Client: The target is a response regulator receiver from Sphingobium.

Target sequence: MIVLVVEDEALVNMNVCDFLVDQEFTVFSARDAHEALSLMEELGDAVDLLFTDVNMPGELDGFDLVRLVHNRWPGVRMLITTGGREPSDLPPDLQKFGPMLPKPYRLEILGMMAAKMIVAD

Starting binder: QIPPEKAIYARVTEVDGIYVAVIRAPDYQYSQRLTEAKAERLRGAGFHEEQILDEESAELVAAALPPVVRRFLLQRYRRLLQ

Modelled complex:
């Protein structure tokens, strides 16, 4: 079971990845949308879950990443985290891509959601 | 020859009986929990410390990984040679 974690804050990225590896997931990590897409180009539908922050700076932001992955790799499940926003405050098309996990979140909740989403298929 | 700043590195860590292969490159990191047998083989080959991958060691490390990740690692390594 492969999870791609996309998070620009290094300590958050490391903590999430360490937790998920401890939960026996196979974990790839990227710091931005460009690195994430580079990984997706090679891994493709082998990725079971994309866990990404949508509030990332850069030419490609987290919203762009989510839309691109949905369109190109529709078998990839998505779990989306965002700072300080309710799911209803986001563009309506974004909500259709996957569940939202607002910050701050507990890693135990992340782990349970990830396991449920991957196993349910 | 691959410059150190572009190289792929591997290490097998152990914490509380859990062995993890950590593959590190400038633009990504990959982590995989290993069985004790695979971890001991790689650590005995020198991966108790972080090592730069060359052609032989890339194949050795890849052989311990699931097929999809094995292919990913070898493809990324081959790309560095170009």
């Amino acid at each position: 079971m492969i999870v791609l974690v996309v998070e620009d804050e290094a300590l958050v990225n490391m903590n999430v990845c360490d937790f998920l590896v401890d939960q026996e997931f196979t974990v790839f990590s990227a710091r931005d949308a460009h690195e994430a897409l580079s990984l997706m180009e090679e891994l493709g539908d082998a990725v079971d879950l994309l866990f990404t922050d949508v509030n990332m700076p850069g030419e490609l932001d987290g919203f762009d990443l989510v839309r691109l992955v949905h369109n190109r790799w529709p078998g990839v499940r998505m779990l989306i985290t965002t700072g300080g926003r309710e799911p209803s405050d986001l563009p309506p098309d974004l909500q259709k891509f996957g569940p939202m996990l607002p910050k701050p979140y507990r890693l135990e909740i992340l782990g349970m959601m990830a396991a449920k989403m991957i196993v349910a298929d | 020859q691959i410059p150190p700043e572009k190289a792929i590195y591997a290490r097998v860590t152990e914490v509380d009986g859990i062995y993890v292969a950590v593959i590190r490159a400038p633009d990504y990191q990959y982590s995989q929990r290993l069985t004790e047998a695979k971890a001991e083989r790689l650590r005995g080959a020198g991966f108790h410390e972080e090592q730069i991958l060359d052609e032989e060691s890339a194949e050795l490390v890849a052989a311990a990984l699931p097929p999809v990740v094995r292919r990913f690692l070898l493809q990324r390594y081959r790309r560095l040679l170009q």

Consultant: Every structure and outcome here is computed, so the verdicts reflect predicted interfaces rather than measured affinities.

Client: The first step is R33K+V68Y. Binder R33 forms a salt bridge with target E24, while V68 grazes target I2, L43 and A46. Would you expect a stronger or weaker binder?

Consultant: Weaker, by prediction, so the start remains the running best. No reliable binding pose emerges, leaving no contacts to explain the loss.

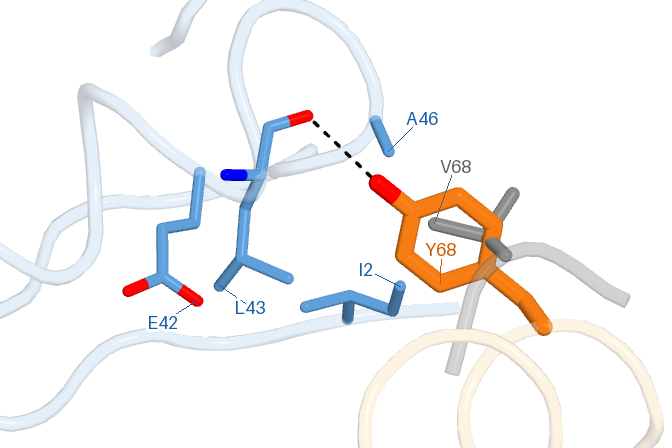
V68Y is shown near target I2, L43 and A46, with the old side chain gray, the new one orange and target residues blue. The close-ups each come from a single predicted structure, whose polar contacts are dashed; the discussion ignores those that don't recur across predictions.

Client: Binder Y28 rests against target L39. Does Y28Q weaken predicted binding?

Consultant: Yes, and it is dropped. The binder's placement becomes uncertain; glutamine probably cannot cover the leucine as an aromatic ring does.

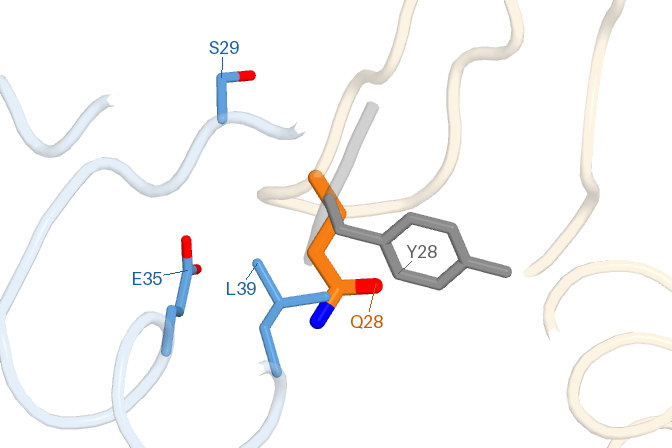
Y28Q is shown with target S29, E35 and L39.

Client: V15, on the binder's first strand, has no steady target contact. How does V15R change predicted binding?

Consultant: It boosts it greatly, giving a new running best. R15 forms a salt bridge with target D22, apparently reaching an acidic group that short, uncharged valine cannot use.

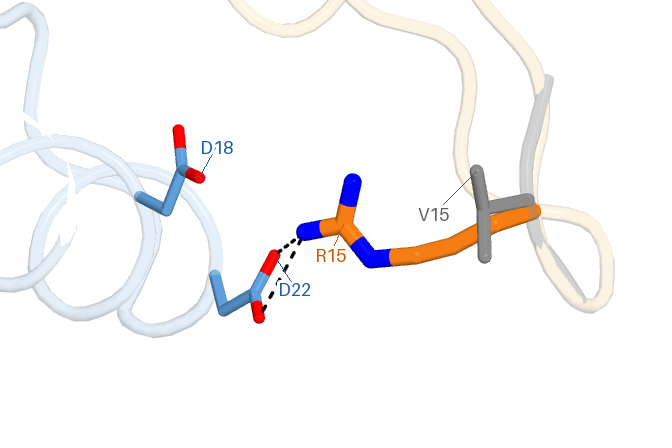
V15R is shown with target D18 and D22.

Client: R33N+V69E changes the binder's partner for target E24 and a third-helix valine that brushes target T26 and F28. Is the prediction stronger or weaker?

Consultant: Weaker, so neither stays. N33 trades the salt bridge for a hydrogen bond to target V21's backbone, and E69 presses against target T26 and F28. A charge beside that ring may be costly, though the mutations are not separated.

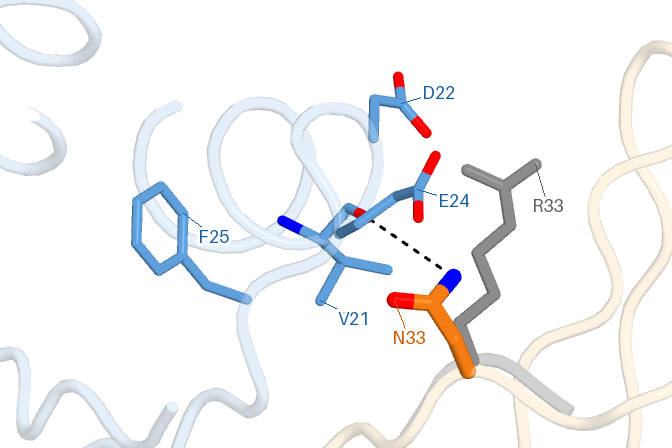
R33N is shown with target V21 and E24.

Client: Binder R15 pairs with target D22, and F72 nestles among target F28, L39, E42 and L43. Does R15L+F72H weaken modelled binding?

Consultant: Yes, so the running best stands. L15 loses the bridge. H72 hydrogen-bonds to target E42 but leaves L39, and nearby contacts shift. Either the lost charge pair or a polar ring in a greasy patch could be responsible.

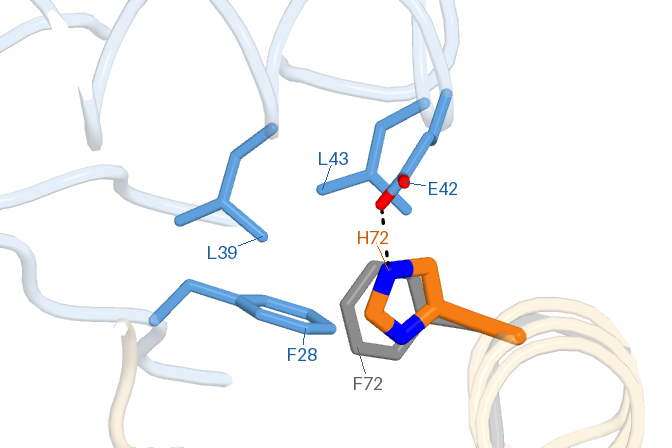
F72H is shown with target F28, L39, E42 and L43.

Client: Binder loop residue D27 touches target E35, and Q29 pairs backbones with target S29. What does D27N+Q29L do to predicted binding?

Consultant: It erodes it, and both are discarded. Those contacts persist, and binder V69 even gains packing against target F28, so the contacts do not explain the loss.

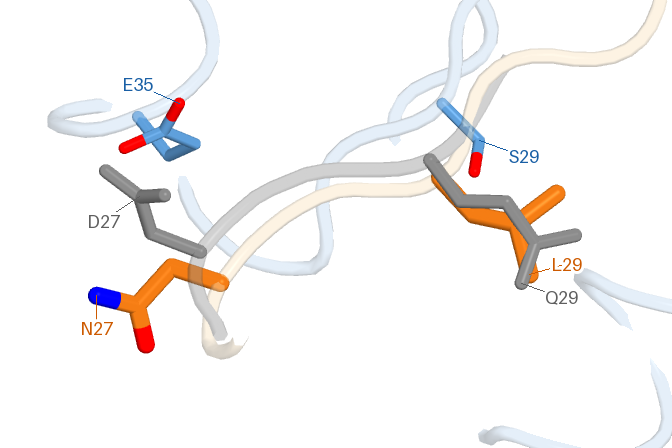
D27N+Q29L is shown with target S29 and E35.

Client: Y30, on the binder's third strand, lies against target F28, and binder R79 bridges to target E42. Would Y30F+R79H be predicted stronger or weaker?

Consultant: Much stronger, and both join the running best. F30 keeps the packing, while H79 has no steady contact. Shedding the hydroxyl may suit the nonpolar surface, but neither mutation can take sole credit.

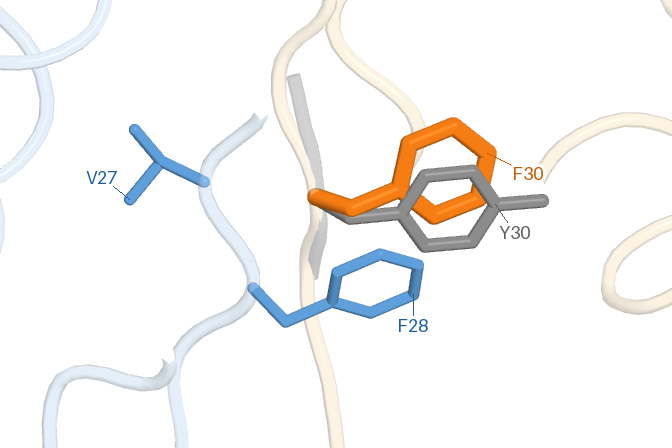
Y30F is shown with target V27 and F28.

Client: Q75, on the binder's third helix, only skims target E42. Does Q75S weaken predicted binding?

Consultant: No, it is about unchanged, so Q75 stays. Serine hydrogen-bonds to target E42, perhaps gaining little over the bonds both could make with water.

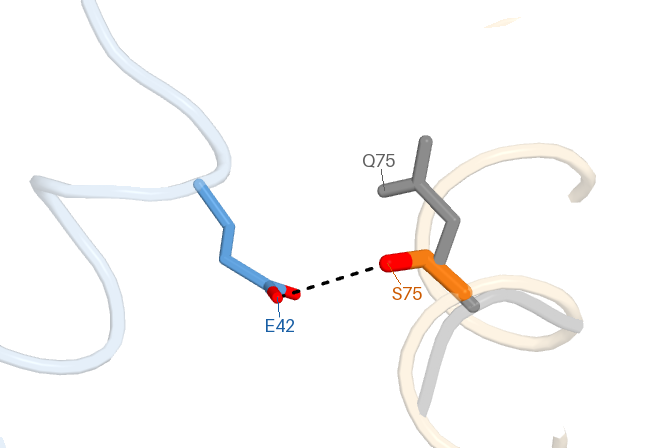
Q75S is shown with target E42.

Client: Binder F30 sits against target F28. Briefly, how does F30I change computed binding?

Consultant: It boosts it, and I30 enters the running best. Both I30 and binder V69 now pack against target F28. Branched isoleucine favors strands and may let the helix settle closer to that ring.

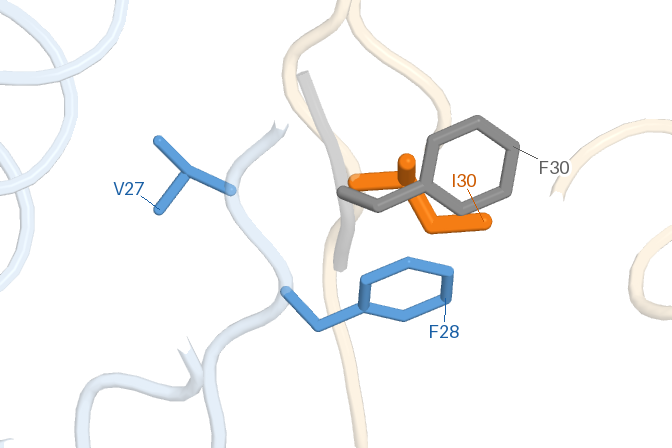
F30I is shown with target V27 and F28.

Client: With I30S at that same contact with target F28, would you expect stronger or weaker binding?

Consultant: Weaker in the prediction, so I30 stays. Serine still touches the ring but probably offers too little nonpolar surface. Despite some new packing elsewhere, binder S31 loses contact with target V21, and binder Q32 loses its hydrogen bond to target T26.

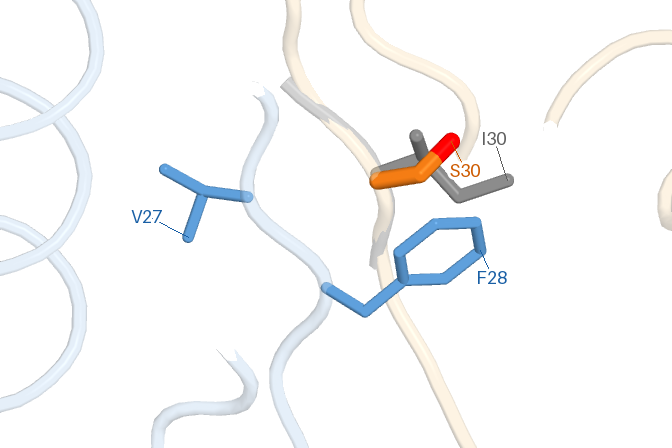
I30S is shown with target V27 and F28.

Client: Binder S31 touches target V21 and pairs backbones with target V27; E40, on the binder's first helix, has no steady contact. Does S31N+E40R weaken predicted binding?

Consultant: No, it is comparable, and neither is kept. N31 preserves both contacts, and R40 finds no lasting partner. The backbone pairing presumably accepts either small polar side chain.

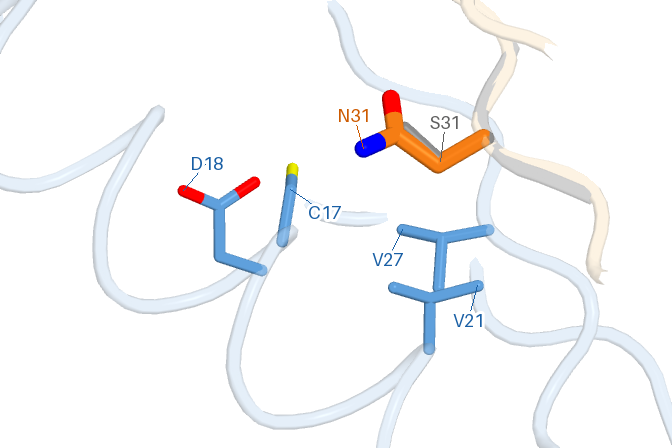
S31N is shown with target V21 and V27.

Client: Binder R15 bridges to target D22, and V69 leans on target F28. How does R15E+V69N affect modelled binding?

Consultant: It erodes it sharply, and the running best holds. E15 loses the bridge and may be repelled by target D22. N69 still meets target F28, but with a polar amide. Both could contribute.

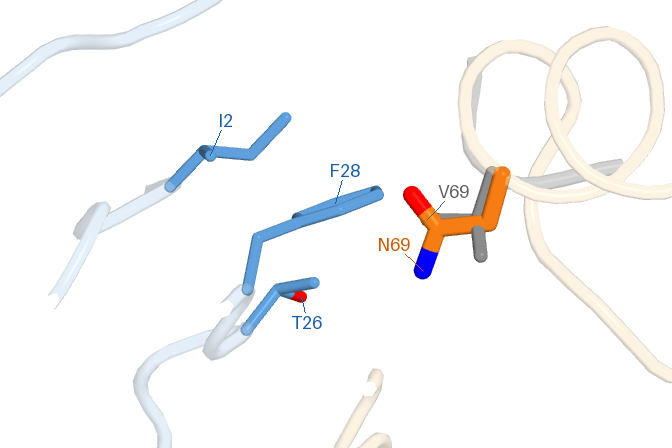
V69N is shown with target I2, T26 and F28.

Client: Binder V68 now rests on target I2, while H79 hardly reaches target E42. Is V68T+H79R predicted stronger or weaker?

Consultant: Neither, so the pair is set aside. Similarly shaped threonine keeps the packing, and R79 restores the salt bridge to target E42. This hints that position 30 drives the Y30F+R79H gain, though V68T clouds the comparison.

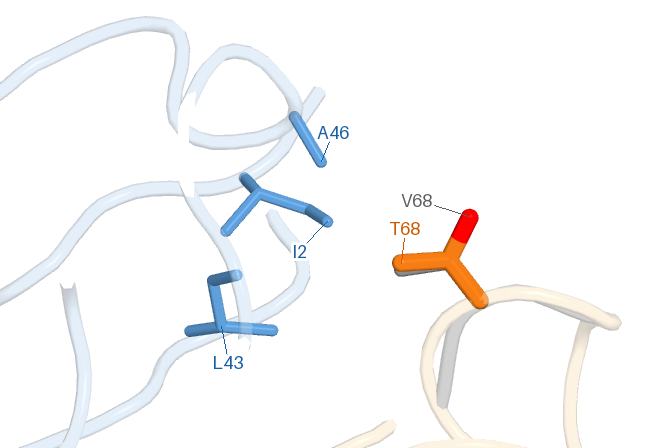
V68T is shown with target I2, L43 and A46.

Client: Binder D27 lies against target E35. Does D27R make a weaker predicted binder?

Consultant: No, a similar one, and D27 stays. Arginine keeps that contact and adds a salt bridge to target D32, which may be too exposed to water to help.

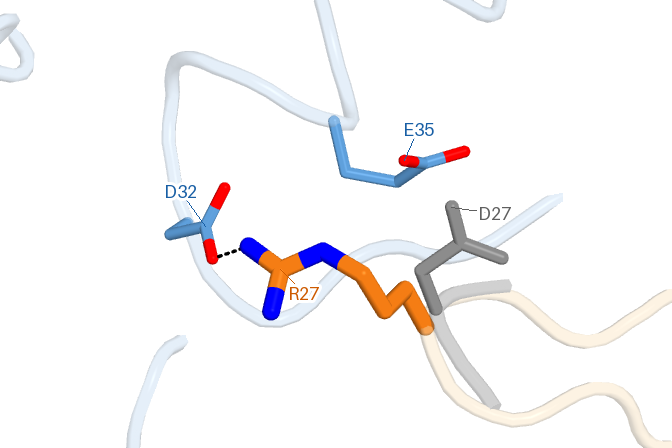
D27R is shown with target D32 and E35.

Client: How does Q75R, at the binder's glancing contact with target E42, change expected binding?

Consultant: It leaves it about as is and is not adopted. Arginine also only grazes target E42, suggesting that a nearby opposite charge is not enough.

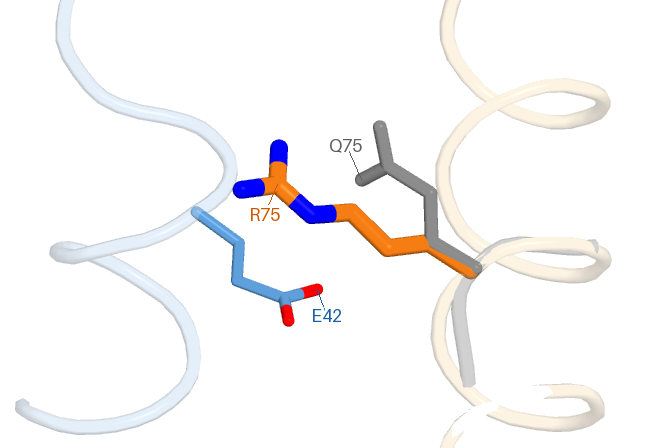
Q75R is shown with target E42.

Client: Binder V20 and S31, on the second and third strands, both touch target V21. Would you predict V20T+S31N to be stronger or weaker?

Consultant: Comparable, so the running best is unchanged. Both keep their contacts, and binder I18 now meets target D22. This area seems to tolerate modest polar substitutions.

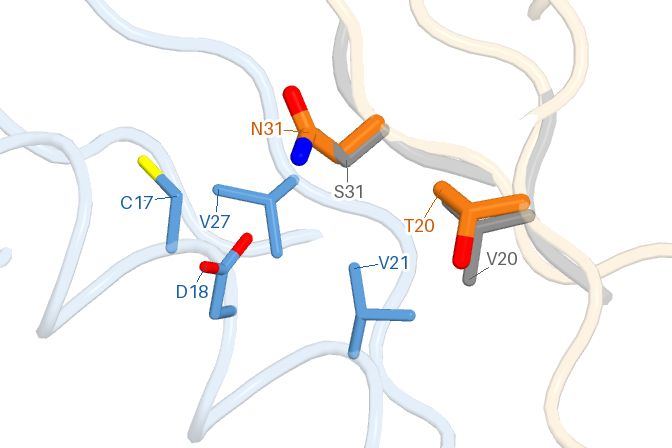
V20T+S31N is shown with target V21 and V27.

Client: Binder R33 pairs with target E24, and V69 contacts target F28. Does R33N+V69I weaken computed binding?

Consultant: No, it is about level, and neither carries forward. N33 bonds to target V21's backbone, I69 covers target T26 and F28, and binder V68 leaves target I2. That points to glutamate as the problem in R33N+V69E, although the running best differs between these steps.

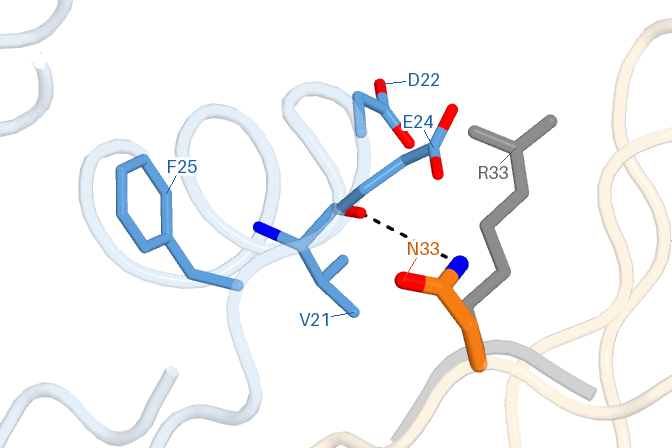
R33N is shown with target V21 and E24.

Client: What does D27K, where the binder's loop meets target E35, do to predicted binding?

Consultant: It leaves it much the same, so D27 remains. Lysine keeps the contact; as with arginine, reversing the charge here seems to matter little.

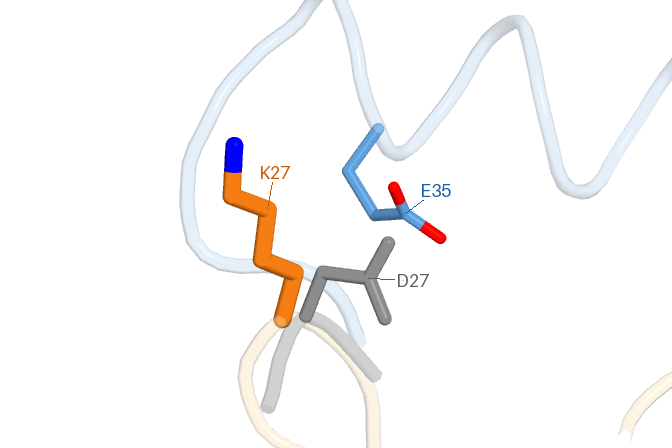
D27K is shown with target E35.

Client: Binder S31 contacts target V21 and V27, and Q75 brushes target E42. Is S31N+Q75S stronger or weaker in the prediction?

Consultant: Neither, and it is not kept. N31 retains its contacts and S75 hydrogen-bonds to target E42, consistent with the other neutral steps involving these mutations.

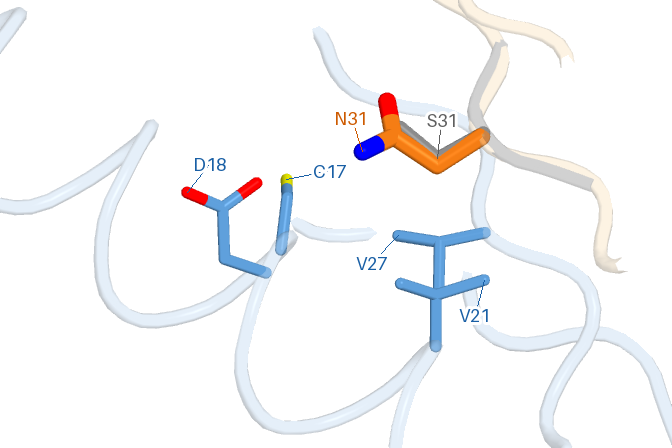
S31N is shown with target V21 and V27.

Client: Which design is best overall?

Consultant: The one carrying V15R+Y30I+R79H, which ranks far above the start and has a confidently predicted interface.

Its sequence: QIPPEKAIYARVTERDGIYVAVIRAPDYQISQRLTEAKAERLRGAGFHEEQILDEESAELVAAALPPVVRRFLLQRYRHLLQ

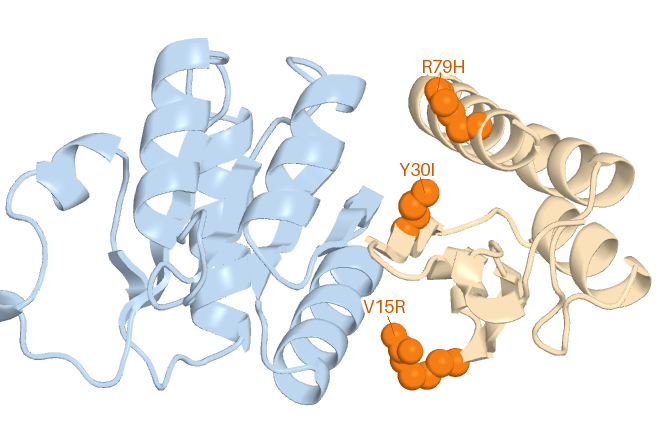
The final complex shows the target in pale blue, the binder in pale orange and side chains differing from the start as orange spheres.

Client: What does this target want from a binder?

Consultant: The predictions favor a strand whose positions 29 and 31 pair backbones with target S29 and V27. Around target F28, L39 and L43, they favor hydrophobic cover from the binder: aromatic rings at 28 and 72, isoleucine at 30, and valine or isoleucine at 69. They also strongly favor arginine at 15, opposite target D22. Binder Q32, R33 and R76 add polar contacts with target T26, E24 and E42, respectively, though their individual worth is untested.

They argue against glutamine at 28 and serine at 30. With less certainty, because the mutations come in pairs, they disfavor losing R15, polar residues at 69 or 72, R33K+V68Y and D27N+Q29L. Extra hydrogen bonds or salt bridges from binder positions 27, 75 and 79 bring no evident predicted gain.